The target is a right-handed beta helix domain-containing protein from bacteria, and the sequence used may be only one domain of it. The binder is a small helical protein of 64 residues.

Target sequence: MELEDCDITSQSLTCVAIHDGADPRLRGNRIHDGKQDGVFVYDSGQGVLEDNDIFGNTLSGVEIRKGGNPTLRGNRINNNDYWAVWVHDGGGGTIEDNDLSGNALGAWDVSDDSESNLRRARNKE

Starting binder sequence: SGFLTEEQIKIFEKEFNEEQQEEFDELKEKYKEADEEEKVDVEKEVIPFLHKHVDPDVLMKNFP

Computed backbone of the complex, before any changes:
């Protein structure tokens, strides 16, 4: 599945959920004003998210847990009520070249058990 | 109408250990004592607590 140049907002709680091995491609979308996360990746969900705007969500921009393993490149994740990226409970991923500045609680919250599953580089904080 | 139904609460509480149950009980009391504006703020505290302590399949199946 690919979504490009879409305006994705939630009248439900989370804007985008990726799970059970799903591997969507999301490029250039606006993912905003969710009542929980912008994006929630869990239960071995993957996905490649490039050049998206992820903002105004009541929880984190992106939450990753339980084997979620997305690739995030070139995204702008800001104005979320918690962190830009929240990784815990065995989450992971490759998160490079993103602008993670401007979230209420900062860019990252990463649990100890998720640190080894996460590759991070060249992110603005 | 309430933020969480009694059925949802019962399902989620099965996921909690003793310490998490005590924290959740405090949130329930805070909600009970809150006025309408404060209830919204308490709801925003409950959501991350559920995301932290409830298995994601259980959470997403039972909490829209």
């Amino acid at each position: 599945m690919e979504l490009e140049d879409c305006d994705i907002t939630s009248q439900s709680l989370t804007c985008v959920a990726i799970h059970d091995g799903a591997d969507p491609r999301l490029r250039g979308n606006r993912i905003h004003d969710g009542k929980q996360d912008g994006v929630f990746v869990y239960d071995s969900g993957q996905g490649v998210l490039e050049d998206n705007d992820i903002f105004g969500n009541t929880l984190s921009g992106v939450e990753i847990r339980k084997g979620g393993n997305p690739t995030l490149r070139g995204n702008r994740i800001n104005n979320n009520d918690y962190w830009a990226v929240w990784v815990h409970d065995g989450g992971g991923g490759t998160i490079e070249d993103n602008d993670l500045s401007g979230n209420a609680l900062g860019a990252w919250d990463v649990s100890d058990d998720s640190e080894s599953n996460l590759r991070r580089a060249r992110n603005k904080e | 109408s309430g933020f969480l139904t009694e059925e949802q609460i019962k399902i989620f509480e099965k996921e909690f250990n003793e310490e998490q149950q005590e924290e959740f009980d405090e949130l329930k009391e805070k909600y009970k004592e809150a006025d309408e504006e404060e209830k919204v703020d308490v709801e925003k505290e409950v959501i991350p607590f559920l995301h932290k302590h409830v298995d994601p399949d259980v959470l997403m199946k039972n909490f829209p």

Every structure and binding outcome on this page was computed, not measured, so experiments could turn out differently.

The binding site combined a strand face with the loops beside it. The strands offered Phe40, Tyr42 and Trp86, which are aromatic, alongside the charged Glu63 and Arg65. Around them, loops supplied Leu13, Gln36, Thr58, Leu59, Lys66, Asp81, Tyr82 and Trp83, among others. The starting binder met this surface with helix 3, a short loop and helix 4. His51 on helix 3 sat in the middle, touching Gln36, Phe40, Leu59, Glu63 and Trp86. In the loop, the backbone of Val54 hydrogen-bonded to target Arg65, and Asp55 formed a salt bridge with target Lys66. Pro56 and Met60 on helix 4 covered Phe40 and Tyr42, while Phe63 and Pro64 at the chain's end lay near Leu13.

Each variant below was built on the best design so far and compared with it.

## Variant 1: Ile47 to Leu

The first substitution was on helix 3. Ile47 rested against target Gln36, one turn of helix from the central His51. Leucine has the same size and greasiness as isoleucine but a differently branched side chain.

Next to the starting design, the Ile47 to Leu variant was predicted to bind the target better, and it became the best design so far. Leu47 kept Gln36 and also reached target Thr58 and Leu59. Nearby, binder Pro48 gained contact with Trp86 while Lys52 lost it. The likely reason is that leucine's shape let the same amount of nonpolar surface cover more of the target.

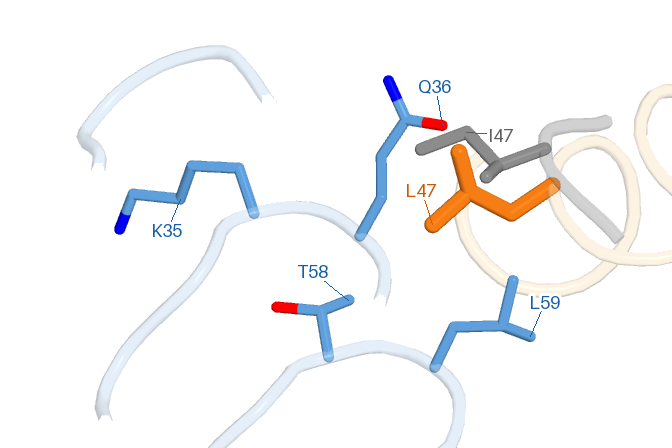
Close-up of Ile47 to Leu, with the old side chain in gray, the new one in orange and the target's Lys35, Gln36, Thr58 and Leu59 in blue. Throughout, dashed lines are the polar contacts of just the one model drawn; the text goes by what most predictions agree on, which may be fewer bonds.

## Variant 2: Lys52 to Asp

Lys52 sat further along helix 3, at the edge of the interface, with only light contact to target Arg65, Trp86 and His88. The substitution replaced a long, positive side chain with a short, negative one.

What Lys52 to Asp produced, where the target is concerned, was far weaker predicted binding, so the best design stayed as it was. The model found no reliable placement for this binder, which left no new contacts to read. The old contacts do not explain so large a drop, since a negative charge near Arg65 might even have been expected to help.

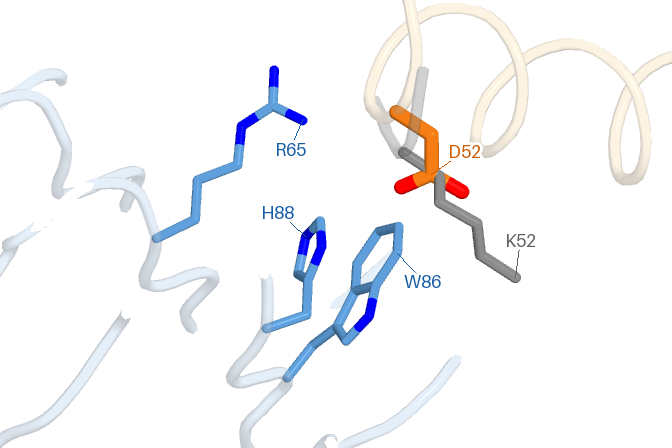
Close-up of Lys52 to Asp beside target residues Arg65, Trp86 and His88.

## Variant 3: Met60 to Ala

Met60, on helix 4, lay across target Phe40 and Tyr42. Alanine kept the position nonpolar but removed most of the side chain.

It seemed from the predictions that the Met60 to Ala variant bound the target far less strongly than the best design so far, and it was not carried forward. No dependable pose came out of the modelling, so the new contacts are unknown. The probable cause is lost bulk: alanine is too small to cover two aromatic rings as methionine did.

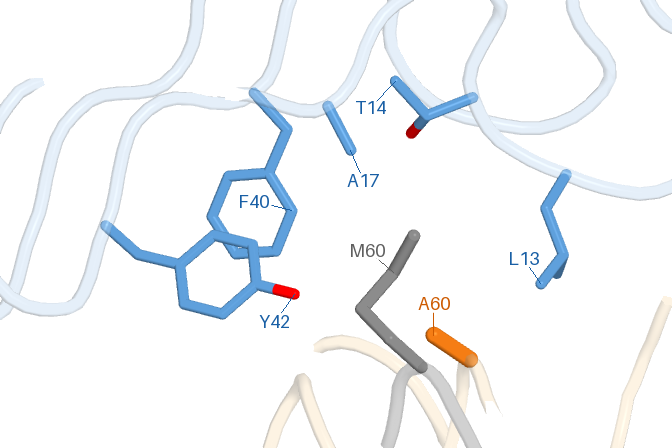
Close-up of Met60 to Ala, with target residues Leu13, Thr14, Ala17, Phe40 and Tyr42.

## Variant 4: Lys44 to Arg

Lys44, near the start of the helix 3 contacts, touched target Thr58 and formed a salt bridge with Asp81. Its backbone also hydrogen-bonded to Tyr82. Arginine kept the positive charge on a larger head group.

The Lys44 to Arg variant's predicted grip on the target was looser than before, and the best design was unchanged. Arg44 held on to all three of the contacts lysine had made. The one visible loss was next door, where binder Leu47 no longer touched Thr58. Arginine's greater size may have disturbed that neighbor, though the contacts give only a thin explanation.

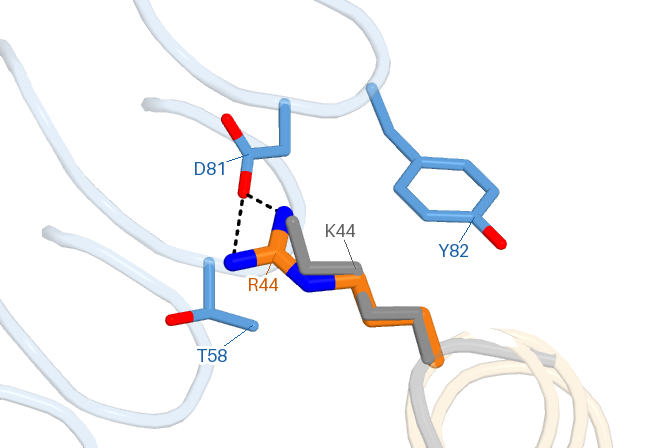
Close-up of Lys44 to Arg, with target residues Thr58, Asp81 and Tyr82.

## Variant 5: His51 to Ser

His51 was the most connected residue in the interface. It hydrogen-bonded to target Gln36 and Glu63, lay against Phe40, Leu59 and Trp86, and hydrogen-bonded through its backbone to Arg65. Serine is polar too, but much smaller and without a ring.

Honestly, the His51 to Ser mutant looked like a large step backward in the predictions, and the best design so far stood. The model could not place the binder with any confidence. A fair inference is that serine was too small to fill the space the histidine ring had occupied among so many target residues.

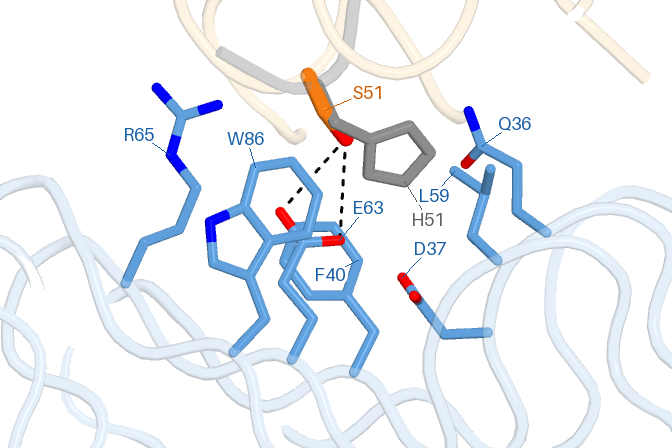
Close-up of His51 to Ser, with target residues Gln36, Asp37, Phe40, Leu59, Glu63, Arg65 and Trp86.

## Variant 6: Pro48 to His

Pro48 sat beside Leu47 on helix 3 and touched target Leu59, Tyr82 and Trp86. Histidine brought a flat aromatic ring that can also form hydrogen bonds.

Next to the best design so far, the Pro48 to His variant was predicted to bind the target better, and it took over as the best design. His48 gave up Leu59 but touched Trp83 as well as Tyr82 and Trp86, and Lys52 regained its contact with Trp86. There were losses too: the backbone hydrogen bond from Lys44 to Tyr82, the contact between Leu47 and Thr58, and the one between Phe63 and Gln36. The gain probably came from setting an aromatic ring among three aromatic target residues.

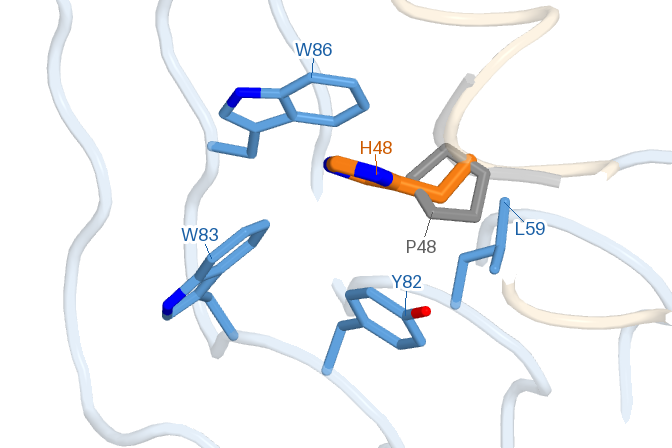
Close-up of Pro48 to His, with target residues Leu59, Tyr82, Trp83 and Trp86.

## Variant 7: His51 to Ser, with His48 in place

The same serine substitution was modelled again, now in the design carrying His48. His51 still hydrogen-bonded to target Gln36 and Glu63, lay against Phe40, Leu59 and Trp86, and used its backbone to reach Arg65.

What His51 to Ser produced here, where the target is concerned, was weaker predicted binding, though the fall was smaller than in the earlier background. The best design kept His51. This time the pose could be read. Ser51 kept a hydrogen bond to Gln36, the backbone bond to Arg65 and some contact with Trp86, but lost Glu63, Phe40 and target Leu59. Leu47 also came away from Gln36, while binder Leu59 gained target Leu13. These losses fit the idea that serine is too small for this spot.

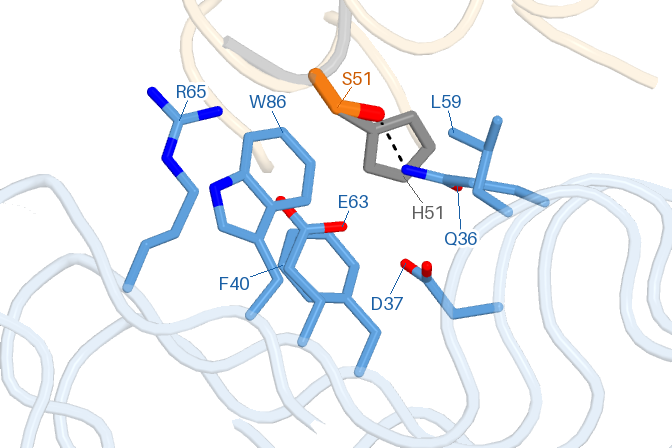
Close-up of His51 to Ser in the design with His48, showing target residues Gln36, Asp37, Phe40, Leu59, Glu63, Arg65 and Trp86.

## Variant 8: Pro64 to Gln

Pro64 was the binder's final residue, at the rim of the site, where its backbone hydrogen-bonded to target Ser12. Glutamine offered a longer, polar side chain.

It seemed from the predictions that the Pro64 to Gln variant bound the target about as strongly as the best design so far, which was kept. Gln64 touched Leu13, and the backbone bond to Ser12 disappeared. One modest contact apparently stood in for another.

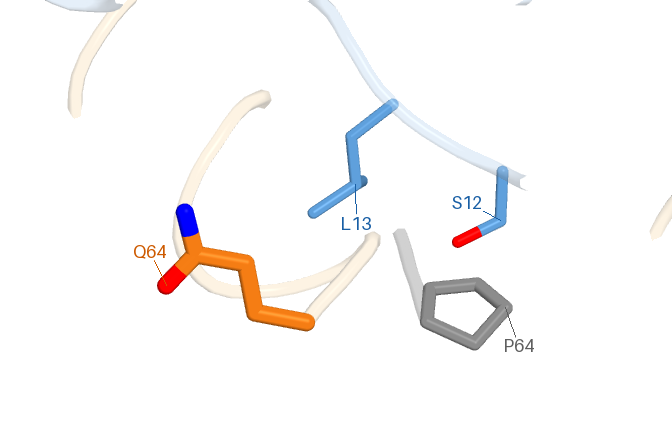
Close-up of Pro64 to Gln, with target residues Ser12 and Leu13.

## Variant 9: Phe63 to Met

Phe63, in the tail after helix 4, had only glancing contact with target Leu13 and Gln36. Methionine swapped the aromatic ring for a flexible nonpolar chain.

The Phe63 to Met variant's predicted grip on the target was no tighter or looser than before, and Phe63 stayed in the best design. Met63 brushed the same two residues just as lightly. With so little contact to begin with, the ring probably had little to contribute here.

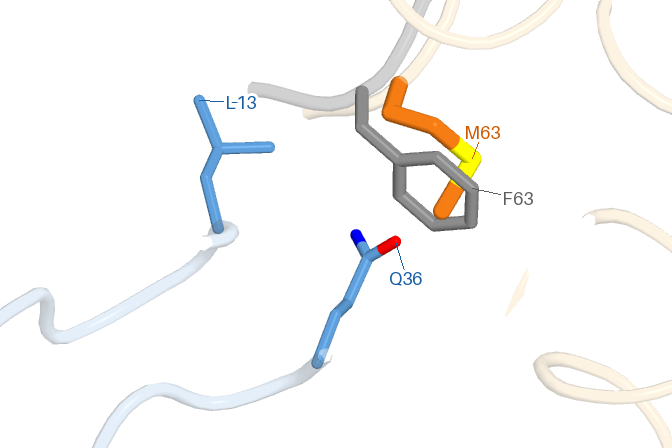
Close-up of Phe63 to Met, with target residues Leu13 and Gln36.

## Variant 10: Phe63 to Leu

The same position was then given leucine, which is smaller than phenylalanine and still nonpolar. The starting point was unchanged: light contact with target Leu13 and Gln36.

Honestly, the Phe63 to Leu mutant looked like a wash in the predictions, and the best design was not replaced. Leu63 stayed near Leu13 and Gln36 without pressing firmly on either. The loose surroundings probably made side-chain size matter little.

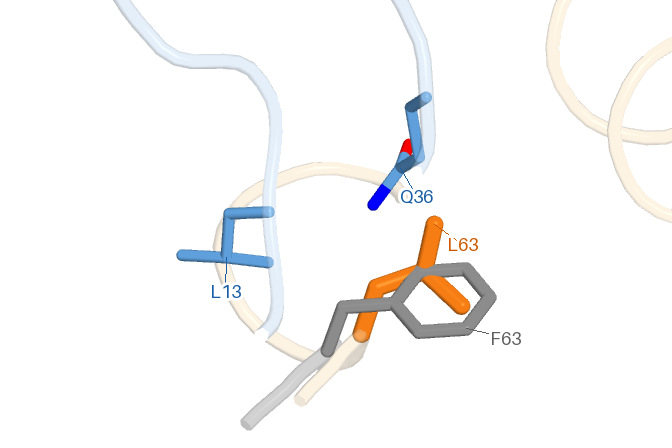
Close-up of Phe63 to Leu, with target residues Leu13 and Gln36.

## Variant 11: Lys44 to Ile

In the design with His48, Lys44 still touched target Thr58 and kept its salt bridge with Asp81. Isoleucine removed the charge and put a branched nonpolar side chain in its place.

Next to the best design so far, the Lys44 to Ile variant was predicted to bind the target worse, so Lys44 remained. Ile44 touched Thr58 and Tyr82, and Phe63 moved into contact with Gln36, but the salt bridge was gone. Losing it probably hurt, though it cannot be the whole story at this position, because arginine had kept the salt bridge and was also predicted to be worse.

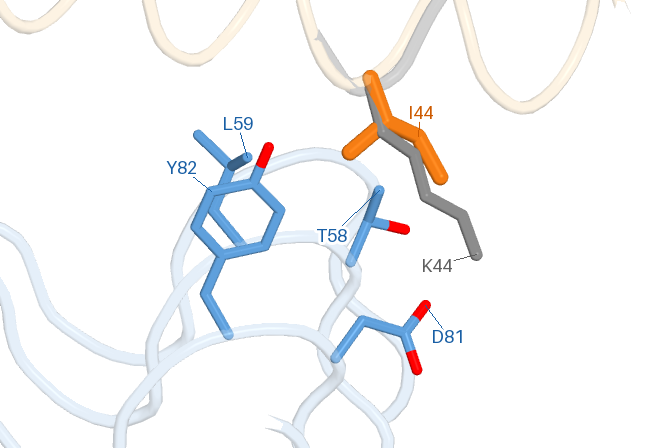
Close-up of Lys44 to Ile, with target residues Thr58, Leu59, Asp81 and Tyr82.

## Variant 12: Pro56 to Arg

Pro56 opened helix 4, in contact with target Phe40, Tyr42, Arg65 and Lys66. Arginine is much longer, and positively charged.

What Pro56 to Arg produced, where the target is concerned, was far weaker predicted binding, and the best design stayed the same. The model gave no trustworthy pose. A likely reason is size, as compact proline already sat against four target residues and left little obvious room for a long side chain.

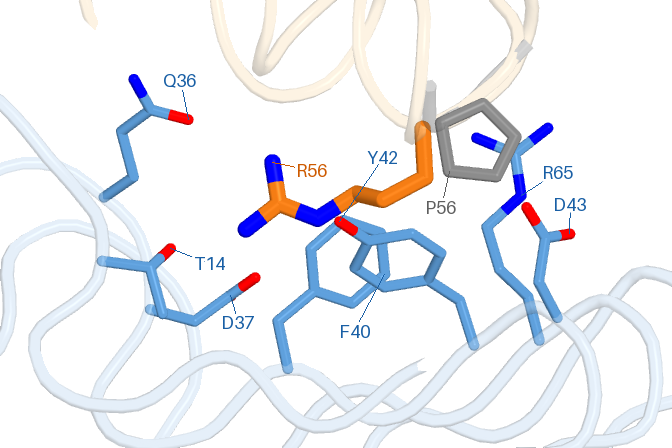
Close-up of Pro56 to Arg, the variant laid onto the earlier design's pose, with target residues Thr14, Gln36, Asp37, Phe40, Tyr42, Asp43 and Arg65.

## Variant 13: Asp57 to Glu

Asp57, next to Pro56 on helix 4, lay close to target Asp20 and Asp43, which share its negative charge. Glutamate kept that charge on a slightly longer side chain.

It seemed from the predictions that the Asp57 to Glu variant bound the target about as strongly as the best design so far, and Asp57 was retained. Glu57 was still near Asp43 but no longer close to Asp20, and Phe63 gained contact with Gln36. Since the charge was the same, the unfavorable setting was probably much the same too.

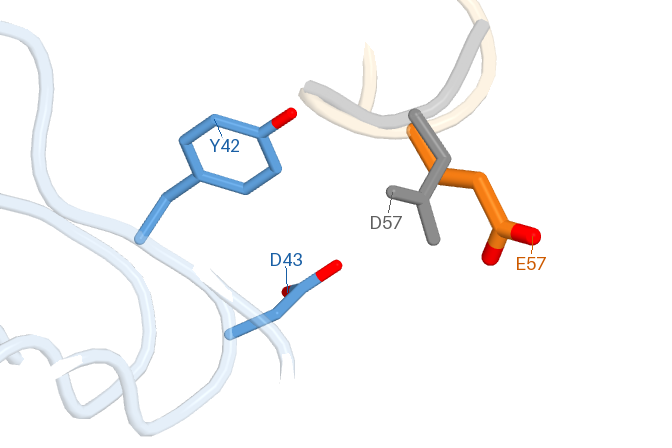
Close-up of Asp57 to Glu, with target residues Tyr42 and Asp43.

## Variant 14: Pro56 to Phe

Position 56 was tried again, this time with a large aromatic residue. The proline it replaced touched target Phe40, Tyr42, Arg65 and Lys66, so two aromatic partners were within reach.

The Pro56 to Phe variant's predicted grip on the target was far looser than before, and proline was kept. Again the model reached no firm placement. Phenylalanine carries no charge, so charge cannot account for this result. Its bulk, compared with proline's, remains the simplest explanation.

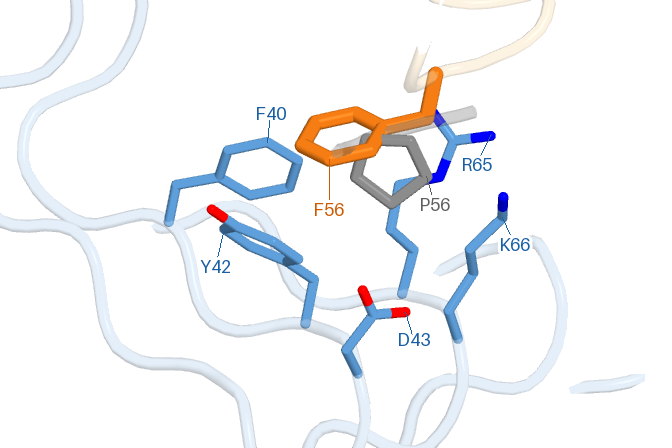
Close-up of Pro56 to Phe, with target residues Phe40, Tyr42, Asp43, Arg65 and Lys66.

## Variant 15: Lys52 to Phe

In the design with His48, Lys52 lay against target Trp86. Phenylalanine offered an aromatic ring to an aromatic neighbor, at the cost of lysine's positive charge.

Honestly, the Lys52 to Phe mutant looked like a large step backward in the predictions, and Lys52 stayed. Phe52 did touch Trp86, but the whole binder shifted on the target. His48 gained a hydrogen bond and contact with Thr58 but lost Trp83, while Leu47 lost its side-chain contacts with Gln36 and target Leu59 and made a backbone hydrogen bond to Gln36 instead. The bulky ring may have forced the shift, but the contacts do not fully explain the size of the drop.

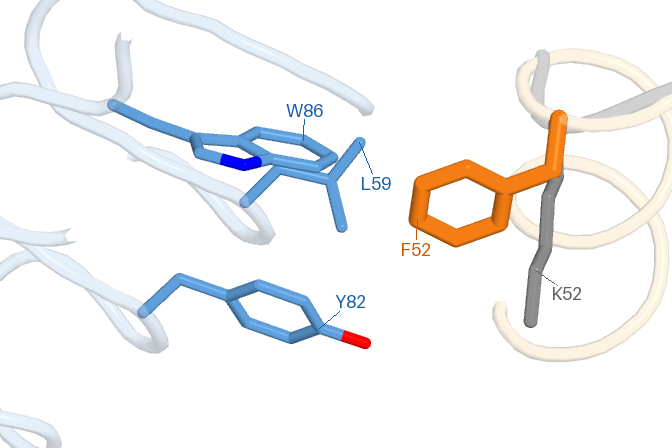
Close-up of Lys52 to Phe, the old binder laid onto the new pose, with target residues Leu59, Tyr82 and Trp86.

## Variant 16: Phe63 to Ile

Phe63, still only grazing target Leu13 and Gln36, was replaced by isoleucine, a compact and branched nonpolar residue.

Next to the best design so far, the Phe63 to Ile variant was predicted to bind the target equally well, and the best design did not change. Ile63 made fuller contact with both Leu13 and Gln36, yet this brought no predicted gain. Contact at this outer edge probably counts for little.

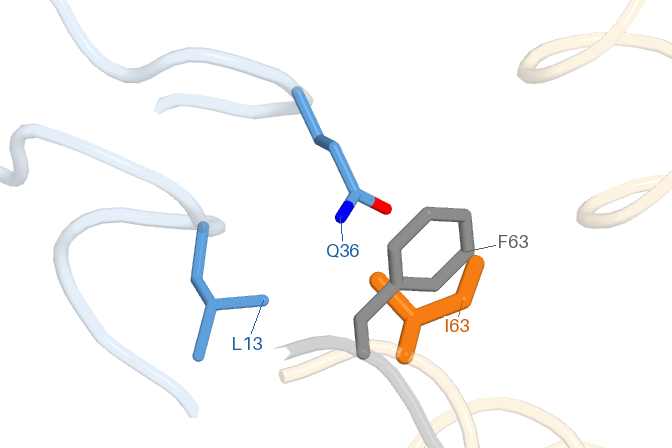
Close-up of Phe63 to Ile, with target residues Leu13 and Gln36.

## Variant 17: Pro56 to Trp

Tryptophan, the largest natural side chain, was placed at position 56, where proline met target Phe40, Tyr42, Arg65 and Lys66.

What Pro56 to Trp produced, where the target is concerned, was far weaker predicted binding, so proline stayed in the best design. No believable pose emerged from the model. The result is consistent with a position that has no space for a large side chain.

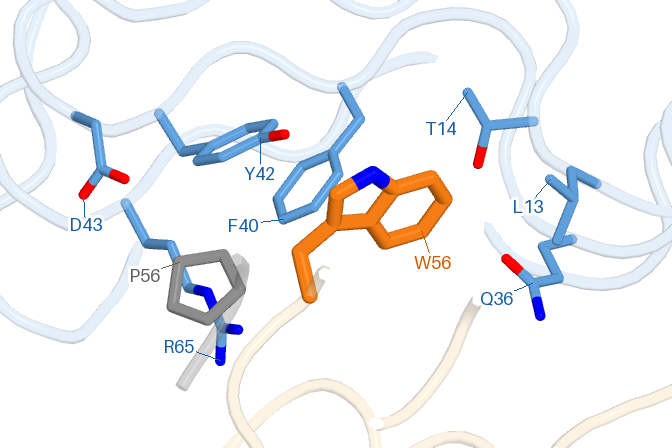
Close-up of Pro56 to Trp, with target residues Leu13, Thr14, Gln36, Phe40, Tyr42, Asp43 and Arg65.

## Variant 18: Pro56 to Tyr

Tyrosine combined an aromatic ring with a polar hydroxyl group. It replaced the same proline, with the same four target neighbors: Phe40, Tyr42, Arg65 and Lys66.

It seemed from the predictions that the Pro56 to Tyr variant bound the target far less strongly than the best design so far, which kept its proline. The binder could not be placed reliably. The hydroxyl group evidently did not rescue the position, and excess size is again the likely reason.

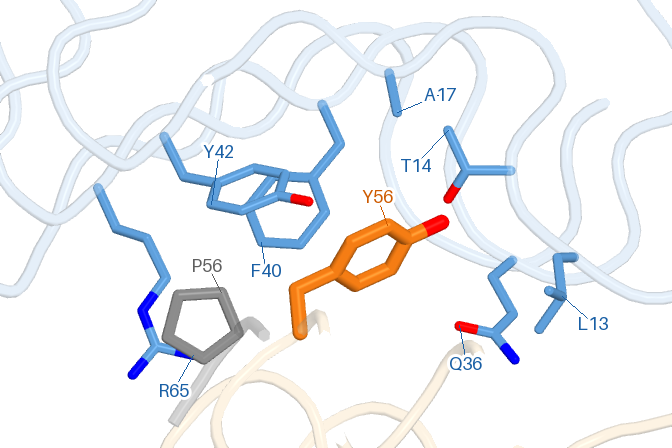
Close-up of Pro56 to Tyr, with target residues Leu13, Thr14, Ala17, Gln36, Phe40, Tyr42 and Arg65.

## Variant 19: Pro64 to His

At the chain's end, Pro64 used its backbone to hydrogen-bond to target Ser12. Histidine put a polar aromatic ring there.

The Pro64 to His variant's predicted grip on the target was no tighter or looser than before, and the best design kept Pro64. His64 made only faint contact with Ser12 and Leu13, and the backbone bond was lost. That bond was probably worth little at such an exposed edge.

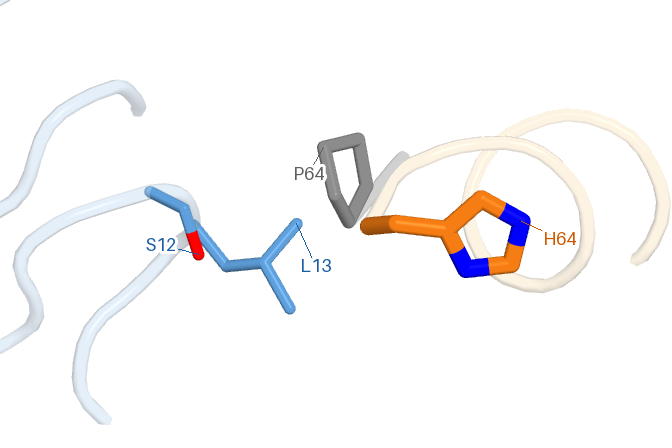
Close-up of Pro64 to His, with target residues Ser12 and Leu13.

## The final design

The overall best was the design from variant 6, which carried two substitutions, Ile47 to Leu and Pro48 to His. It was predicted to bind far better than the starting design, and the model placed it with confidence.

Final binder sequence: SGFLTEEQIKIFEKEFNEEQQEEFDELKEKYKEADEEEKVDVEKEVLHFLHKHVDPDVLMKNFP

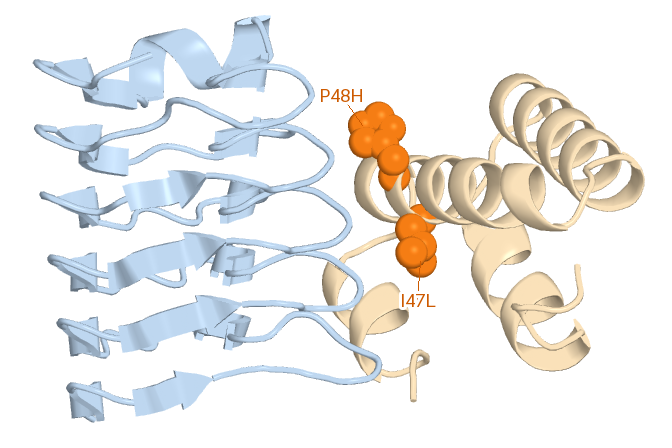
The whole final complex, with the target in pale blue, the binder in pale orange and the side chains that differ from the start as orange spheres.

## What this target wants from a binder

The predictions favored a binder whose helix 3 covers Gln36, Leu59 and the aromatic group of Tyr82, Trp83 and Trp86, while the start of helix 4 covers Phe40 and Tyr42.

Position 47 favored leucine over isoleucine, a nonpolar side chain shaped to reach Leu59 as well as Gln36. Position 48 favored histidine over proline, probably for its aromatic ring. Position 51 favored histidine, which combines a ring with hydrogen bonding; serine was predicted to be worse in both backgrounds.

Position 56 favored a compact proline. Arginine, phenylalanine, tryptophan and tyrosine were all predicted to be far worse, so large side chains are best avoided there. Small alternatives were not tried. Position 60 favored methionine over alanine, which points to a need for nonpolar bulk against Phe40 and Tyr42.

Lysine was favored at positions 44 and 52, with less certain reasons. At 44 its salt bridge with Asp81 probably helps, but arginine's poorer result shows that charge alone is not enough. At 52, both aspartate and phenylalanine were predicted to be far worse, and the contacts do not fully say why.

Positions 57, 63 and 64 tolerated the substitutions tried, so they seem poor places to look for large gains. Asp57 still sits near target Asp20 and Asp43, and only another negative residue was tested there. The Val54 backbone bond to Arg65 and the Asp55 salt bridge with Lys66 were present in the final design but never tested by substitution, so keeping them is a sensible default, not a demonstrated need.